Student: The target is a DUF5675 domain-containing protein from an unclassified member of the Ackermannviridae, possibly just one domain of it, and the design is a 70-residue minibinder.

Target sequence: MELELVSKRVVDGATLGDFYVDGEWVGFTLEDGPEGPEGKIDGKTRIPRGRYPIKFREVLSGKTKQYRNKAKYSSFFTWHLELQDVPNYEYVYIHAGNTPEHTLGCILVGYTQEWDKAFVGRSGDCFSAIYKRVQQALVDGDEVWITVQ

Starting design: GDEGLSPYERQDNHEDRHDRRVQESREEAKPYARQYAADNGLDVDVDALEDDDLDELALKELLAAEAAAQ

Here is the predicted structure of the unmutated complex.
């Protein structure tokens, strides 16, 4: 399974983009802004562009418990979808959220996006749909890769 | 720094910072969502809204304020 995040523009310290699963558009994305001359700024900068494996993060962490206990996700959510081998970033998930304040480098997804605002909407529904497809691929033993461009 | 922390402690500290940042951001959004609801006659309990609904109402208030300032 091949995921693609295609960056479109930077608005108010956020990177807005499009998300594809095996060539099919599945939603919009929001990330933090690009690195400046000083490099990574914790809570402010997006992950490096690149191609990363995706695997389950099989640790019963606080954030895993949080998602398992939310009514919106509890019927299907098992483990976070984690990007592997991201330079200088740890615990990089694809997850729900609406603004740059809702990420420390994770990829946020949503069905709606404002043209000139650092915002994605209907993030919970969009995340749920993407999660279920990627989860099934990983359970079936398929490799899952994301290209962040 | 995270020096001397176990892998589980580093992950928990990272997730606690993330959760705190998200909680603070959403608490800051609530006054805007309340203002939008009041101005538009919406009968909602802002403290009980789902995350997407809270942040969307807050965005709508910011958009309305920008339009009024033109």
């Amino acid at each position: 399974m091949e995921l693609e995040l295609v960056s479109k523009r930077v608005v108010d310290g956020a990177t807005l983009g499009d998300f594809y699963v095996d060539g099919e558009w599945v939603g919009f994305t929001l990330e933090d802004g690009p690195e400046g001359p000083e490099g990574k700024i914790d809570g402010k900068t997006r992950i490096p562009r690149g191609r990363y494996p995706i695997k389950f993060r099989e640790v019963l962490s606080g954030k895993t418990k949080q998602y398992r206990n939310k009514a919106k996700y509890s019927s299907f959510f098992t483990w976070h979808l984690e990007l592997q081998d991201v330079p200088n970033y740890e615990y990089v998930y694809i997850h729900a959220g609406n603004t740059p304040e809702h990420t420390l480098g994770c990829i946020l997804v949503g069905y709606t996006q404002e043209w000139d605002k650092a915002f994605v909407g209907r993030s919970g529904d969009c995340f749920s749909a993407i999660y279920k497809r990627v989860q099934q691929a990983l359970v079936d033993g398929d490799e899952v890769w994301i290209t962040v461009q | 720094g995270d020096e001397g922390l176990s892998p589980y402690e580093r992950q928990d500290n990272h997730e606690d910072r993330h959760d705190r940042r998200v909680q603070e951001s959403r608490e800051e959004a609530k006054p805007y969502a309340r203002q939008y609801a009041a101005d538009n006659g919406l009968d909602v309990d802002v403290d009980a809204l789902e995350d997407d609904d809270l942040d969307e109402l807050a965005l709508k208030e910011l958009l309305a304020a920008e339009a009024a300032a033109q």

How does the design sit on the target?

Tutor: The structures and every shift in binding here are predictions, not measurements. Two binder helices make the contacts. On helix 1, Gln11 and Glu15 hydrogen-bond to the target around Arg57, Ser61 to Lys63 and Tyr93. Further along, His14, His18, Arg21, Val22 and Ser25 follow the target's Tyr91 and its loop from Glu101 to Leu104. On helix 2, Asp52 and Asp55 meet target Asn98, while Leu59, Leu63 and Glu66 lie near target Lys117.

Student: What happens in the first round, with Asp52→Asn?

Tutor: The variant is a far poorer predicted binder. The binder's Asp52 hydrogen-bonds to target Asn98 and to the backbone of Ser123 and Gly124, whereas with Asn the complex has no reliable placement. Asn is nearly the same shape, but it loses the charge and turns an acceptor oxygen into a donor. The site probably needs a carboxylate to receive those bonds. The starting design remains our template, the best so far, on which each change is made.

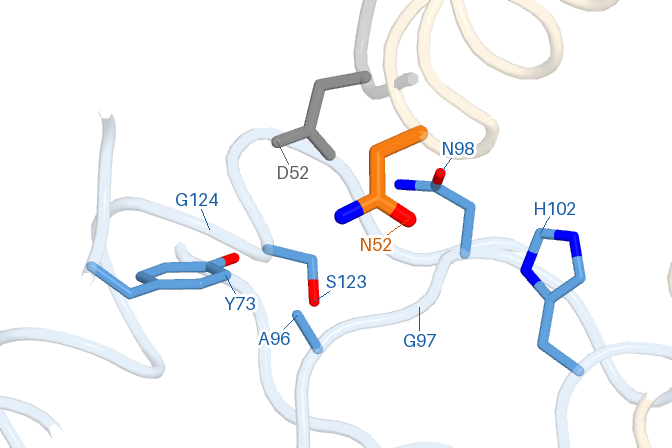
Asp52→Asn near target Asn98, Ser123 and Gly124, with the old side chain gray, the new one orange and target residues blue. In every panel, a dashed line is a polar contact in that particular model; the text counts only contacts that most of the models share.

Student: What about Glu28→Arg + Gln35→Arg?

Tutor: That pair is superior by the score and enters the template. Neither original helix 1 residue has a lasting target contact. Arg28 now forms a salt bridge with target Glu101, and the binder's Ser25 gains a hydrogen bond to the same glutamate, while Arg35 stays out of contact. Turning an acid into a base beside Glu101 is a plausible explanation, but the two changes come together, so neither can take sole credit.

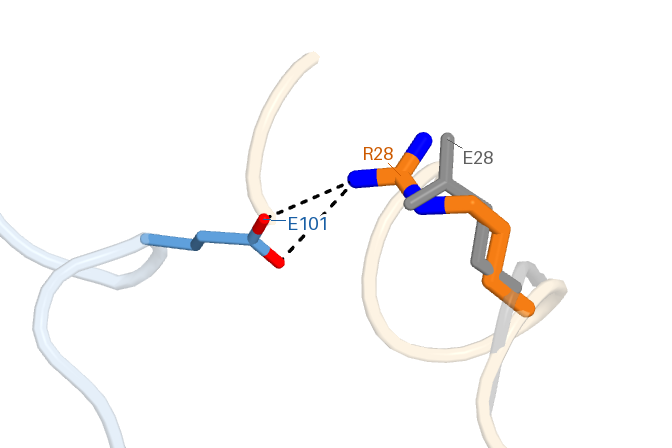
Glu28→Arg beside target Glu101.

Student: And Gln11→Arg?

Tutor: It is inferior by the score. On helix 1, Gln11 hydrogen-bonds to target Arg57 and Tyr93. Arg11 gives up both bonds and puts its positive charge next to that of Arg57. It still touches target Tyr91, and the binder's Asp19 gains a salt bridge with target Lys63, but these apparently don't compensate. A neutral amide seems better suited here, and the template keeps Gln11.

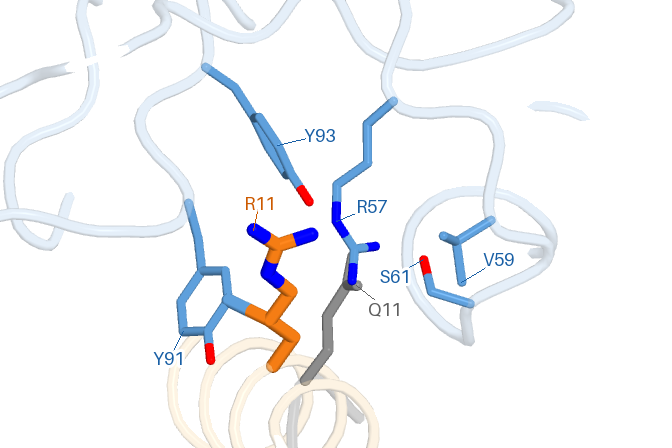
Gln11→Arg among target Arg57, Tyr91 and Tyr93.

Student: How does Asp55→Phe fare?

Tutor: It is a far better predicted binder and becomes the template. Asp55, on helix 2, rests against target Asn98 and Phe119, whereas Phe55 lies against Asn98 and His102. An aromatic ring can cover a flat amide and a histidine without the cost of stripping water from a charge, which may explain the gain. It comes even though the binder's Arg26 loses its bond to Asn98 and its packing against His102, and Asp51 loses a salt bridge with target Lys70.

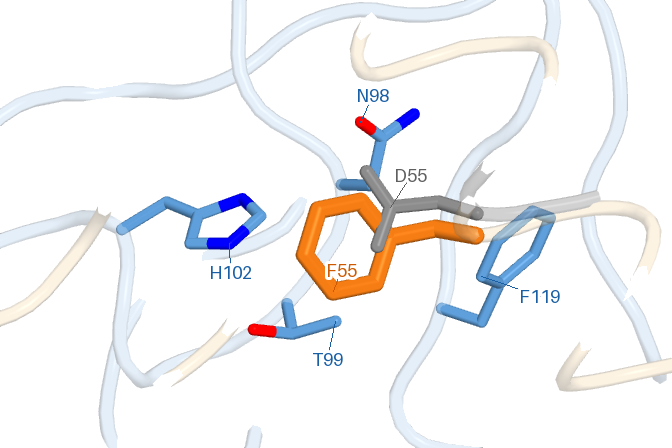
Asp55→Phe with target Asn98, His102 and Phe119.

Student: What does His14→Phe + Glu15→Gln do?

Tutor: By the score it is far inferior, so both changes are dropped. In the template's helix 1, His14 nestles against target Tyr91 and Leu104, and Glu15 hydrogen-bonds to target Ser61 and the backbone of Gly62 and Lys63. The variant can't be placed with confidence. Phe removes the ring's polarity and Gln removes a charge suited to backbone NH groups, but this round can't separate their effects.

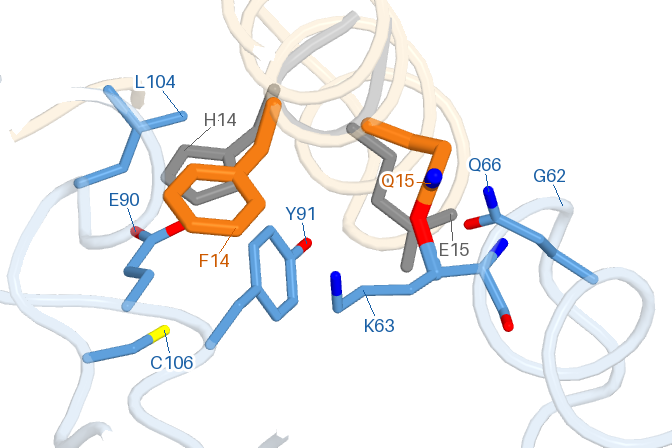
His14→Phe + Glu15→Gln near target Gly62, Lys63, Tyr91 and Leu104.

Student: What comes of Leu63→Lys?

Tutor: The two designs are about level by the score. Leu63, on helix 2, touches target Lys117, while the new lysine turns to target Glu114 and forms a salt bridge. The exchange looks even, perhaps because an exposed ion pair competes with water. A new salt bridge need not improve a design, and the template keeps leucine.

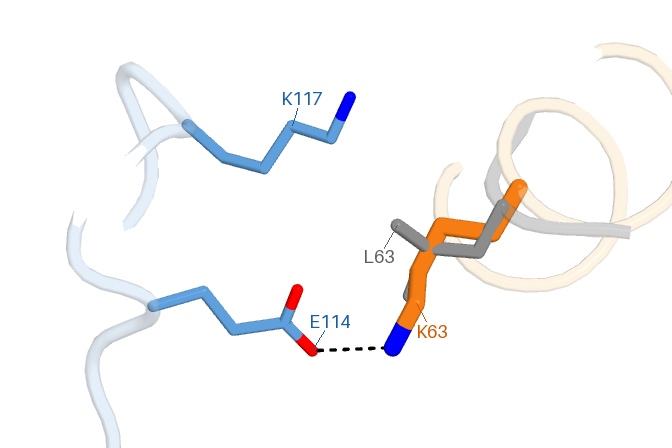
Leu63→Lys with target Glu114 and Lys117.

Student: And Glu15→Gln + Asp51→Leu?

Tutor: This is a much poorer predicted binder, and the template stands. The binder's Asp51, on helix 2, only grazes target Asn98, whereas Glu15 has its hydrogen bonds along target Ser61 to Lys63. With both replaced, the docking becomes uncertain. Gln15 is shared with the earlier pair that lost its placement, which casts suspicion on it, though Leu51 may contribute.

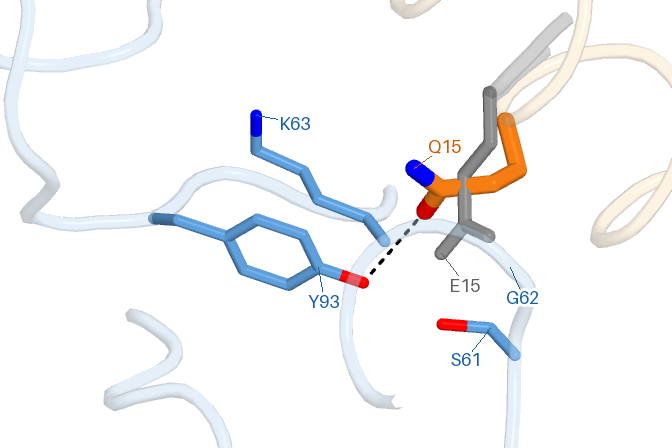
Glu15→Gln beside target Ser61, Gly62 and Lys63.

Student: How about Arg21→Tyr + Asp51→His?

Tutor: The pair is far inferior by the score and isn't kept. In the template, Arg21 reaches from helix 1 to hydrogen-bond with the backbone of target Gly43, Pro100 and Glu101, and it lies against Leu104. The variant has no dependable arrangement on the target. Tyrosine's single hydroxyl is unlikely to replace a guanidinium group that serves several carbonyls, but His51 could share the blame.

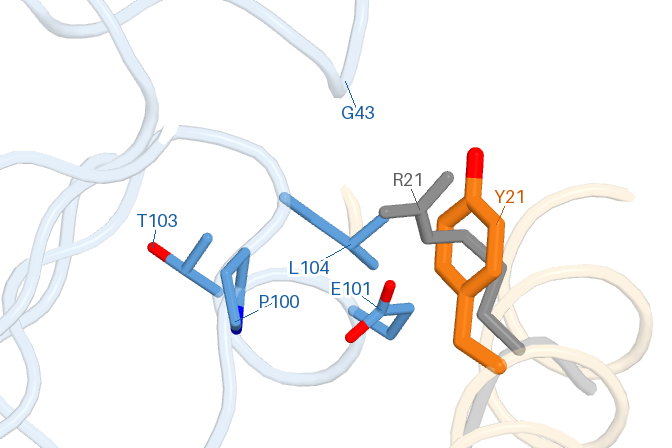
Arg21→Tyr near target Gly43, Pro100, Glu101 and Leu104.

Student: What is the outcome of Asp39→Glu?

Tutor: It is a poorer predicted binder, so Asp39 stays. Neither residue at this helix 1 position holds a contact with the target. The binder's Arg21 does lose its bond to the backbone of target Glu101, but the contacts don't explain how the change causes that.

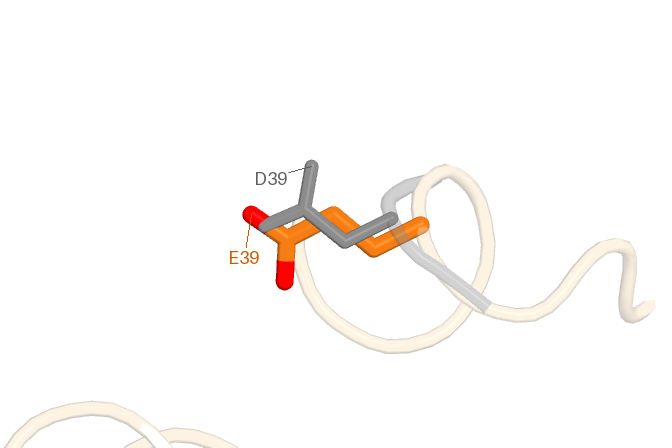
Asp39→Glu, with no target residue close enough to be drawn.

Student: And Arg21→Leu?

Tutor: That is inferior by the score. Leu21 still touches target Leu104 but can't make any of arginine's three backbone hydrogen bonds. The binder's Arg17 picks up a bond to the backbone of target Asp42 and a contact with Leu104, perhaps softening the loss. This single change suggests that the polar tip of Arg21 matters as well as its greasy stem, and the template retains it.

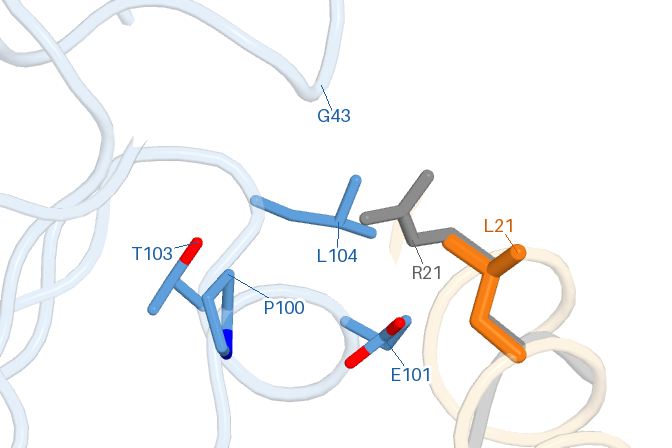
Arg21→Leu with target Gly43, Pro100, Glu101 and Leu104.

Student: Where does Arg28→Lys + Glu56→Gln come out?

Tutor: Far inferior by the score, and neither change is carried forward. The template's Arg28 pairs with target Glu101, and Glu56, on helix 2, just brushes target Phe119. Both substitutions look mild, yet the complex no longer has a trustworthy placement. Lysine may pair less well than arginine, or the lost acid may matter near target Arg122. The contacts don't settle it.

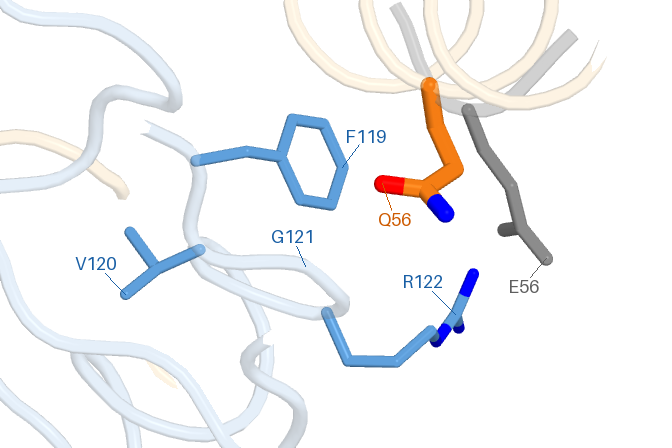
Glu56→Gln near target Phe119 and Arg122, with the variant laid onto the earlier design's pose.

Student: What about Glu50→Gln?

Tutor: It makes a poorer predicted binder. Glu50, in the loop between the binder's helices, forms a salt bridge with target Lys72, and Gln50 keeps no stable contact. Since the two side chains are so alike in size, the charge is probably what counts. Glu50 remains.

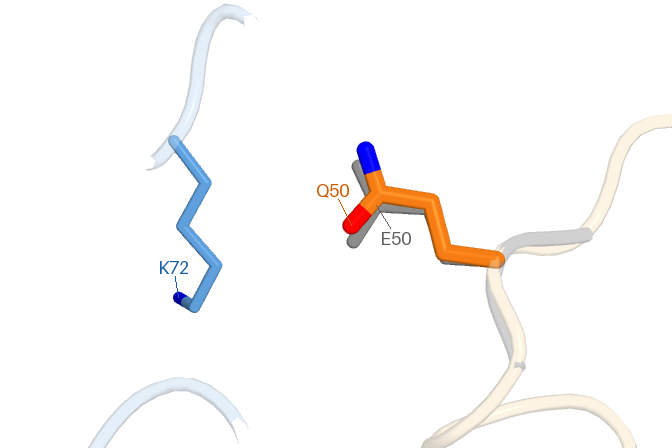
Glu50→Gln beside target Lys72.

Student: And Arg28→Gln + Phe55→Ile?

Tutor: The result is a far poorer predicted binder, leaving the template as it is. Gln can't reproduce the salt bridge from the binder's Arg28 to target Glu101, and branched Ile lacks the flat face that Phe55 offers target Asn98 and His102. No convincing complex emerges. Both helices are altered at once, so the loss can't be assigned to either.

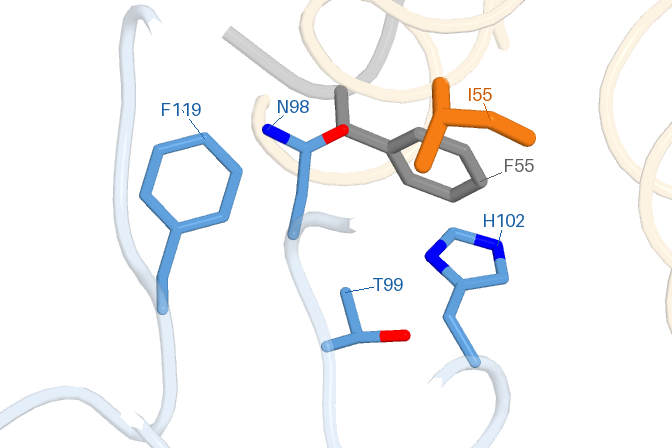
Phe55→Ile with target Asn98, His102 and Phe119.

Student: What does Glu15→Lys give?

Tutor: A design far inferior by the score, so Glu15 is kept. The binder again loses any well-defined position. Lysine can't accept hydrogen bonds from the backbone of target Gly62 and Lys63, and it would bring a positive charge beside the Lys63 side chain. Together with the two Gln15 variants, this points to a need for an acid here.

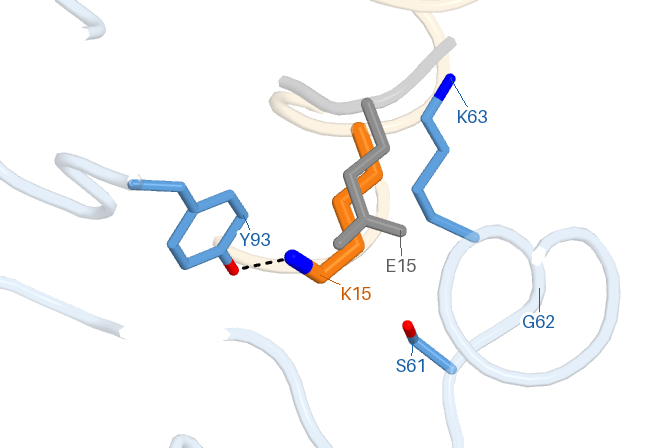
Glu15→Lys beside target Ser61, Gly62 and Lys63.

Student: How does Leu62→Gly do?

Tutor: It is a poorer predicted binder and is set aside. Leu62, on helix 2, leans against target Lys117. Glycine has no side chain to do that, and the salt bridge from the binder's Glu66 to Lys117 also disappears. Leucine may help hold the lysine in place, and glycine may loosen the helix too.

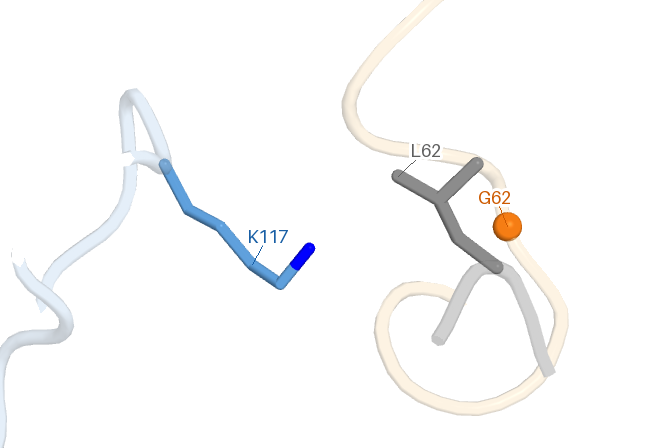
Leu62→Gly near target Lys117.

Student: And Leu62→Phe?

Tutor: It too is inferior by the score. Despite its size, Phe62 makes no sustained contact with target Lys117, and the binder's Arg21 loses its bond to the backbone of target Pro100. With a smaller and a larger residue both losing the Lys117 contact, leucine's shape seems to matter more than bulk. It stays in the template.

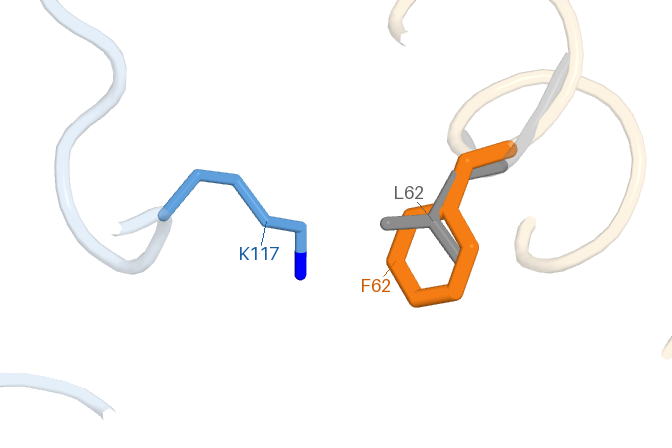
Leu62→Phe near target Lys117.

Student: What happens with Arg21→Tyr + Phe55→His?

Tutor: By the score this pair is far inferior, and it is discarded. Its position on the target is unresolved. Tyr21 removes the binder arginine that bonds to the target backbone, while His55 puts a smaller, more polar ring where Phe meets target Asn98 and His102. Both Tyr21 variants fare badly, but each carries a second change, so tyrosine's own cost is unknown.

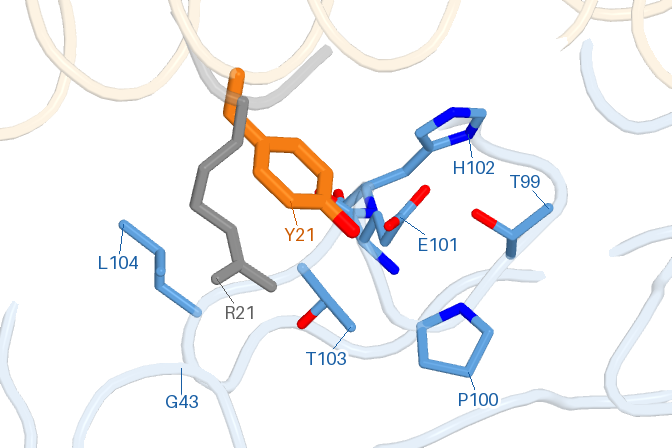
Arg21→Tyr near target Gly43, Pro100 and Glu101, with the variant laid onto the earlier design's pose.

Student: And Glu66→Lys?

Tutor: That is a poorer predicted binder. Glu66, near the end of helix 2, forms a salt bridge with target Lys117. Lys66 finds target Asp116 instead, but sits close to the like charge of Lys117. The repulsion probably outweighs the new pairing, and the template keeps the acid.

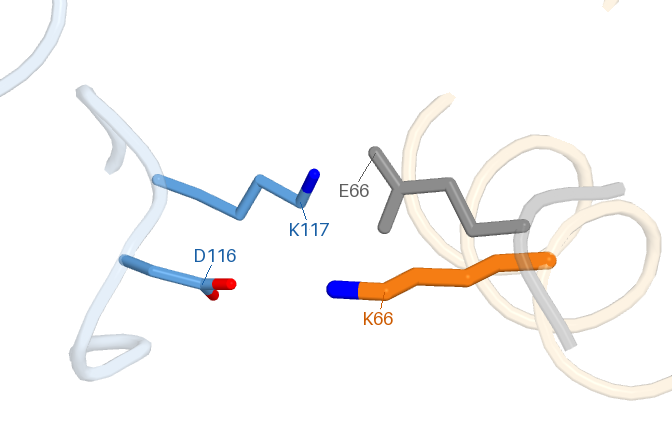
Glu66→Lys with target Asp116 and Lys117.

Student: What about Asp12→Glu?

Tutor: It is superior by the score and joins the template. Asp12, on helix 1, only skims target Ser61 and Gly62, and Glu12 has no persistent contact at all, so the contacts don't explain the gain. Glutamate generally suits a helix better than aspartate, which might steady the neighboring Gln11 and Glu15, but that is a guess.

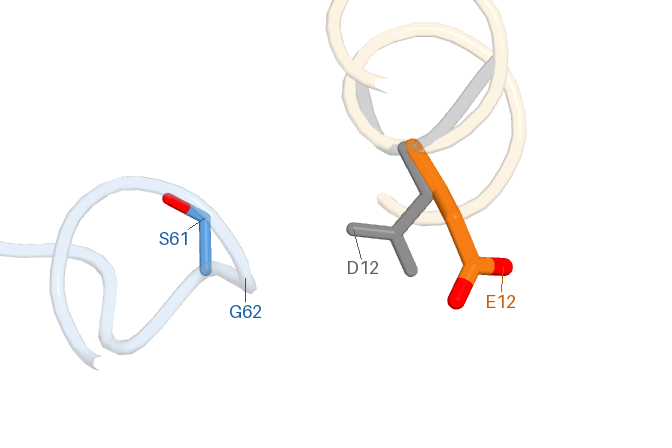
Asp12→Glu near target Ser61 and Gly62.

Student: Which design is best overall?

Tutor: The one carrying Asp12→Glu + Glu28→Arg + Gln35→Arg + Asp55→Phe. It is a far better predicted binder than the start, and its interface is modelled with confidence.

Final design: GDEGLSPYERQENHEDRHDRRVQESRERAKPYARRYAADNGLDVDVDALEDDDLFELALKELLAAEAAAQ

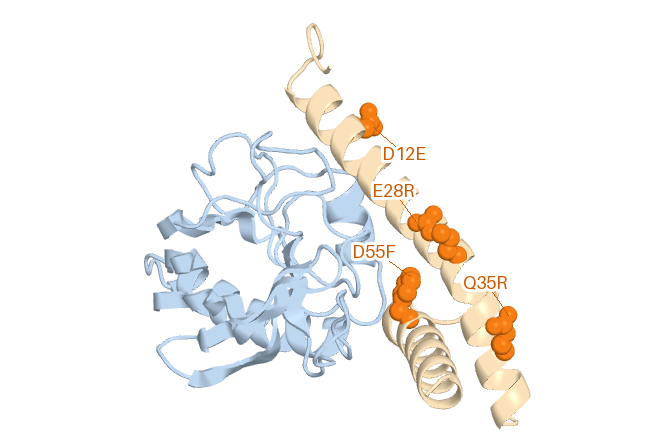
The whole final complex, with the target pale blue, the binder pale orange and side chains that differ from the start as orange spheres.

Student: So what does this target want from a binder?

Tutor: The predictions favor side chains that bond to its backbone: Asp52 at target Ser123 and Gly124, Glu15 at Gly62 and Lys63, and Arg21 at Gly43 and Glu101. They favor Phe55 against target Asn98 and His102, and neutral Gln11 beside target Arg57 and Tyr93. Around that core, they favor Glu50 opposite target Lys72, Leu62 and Glu66 at target Lys117, and probably Arg28 opposite target Glu101. Position 63 accepts either Leu or Lys, and Glu is preferred at 12 for unclear reasons. The binder's His14, His18, Ser25 and Leu59 also line the interface, though their individual worth is untested.

The predictions argue against neutralizing the binder's acids at 50 and 52, and probably at 15. They also disfavor putting positive charges beside target Arg57, Lys63 or Lys117, trading Arg21 for a hydrophobic side chain, and replacing Leu62 with glycine or a bulky ring.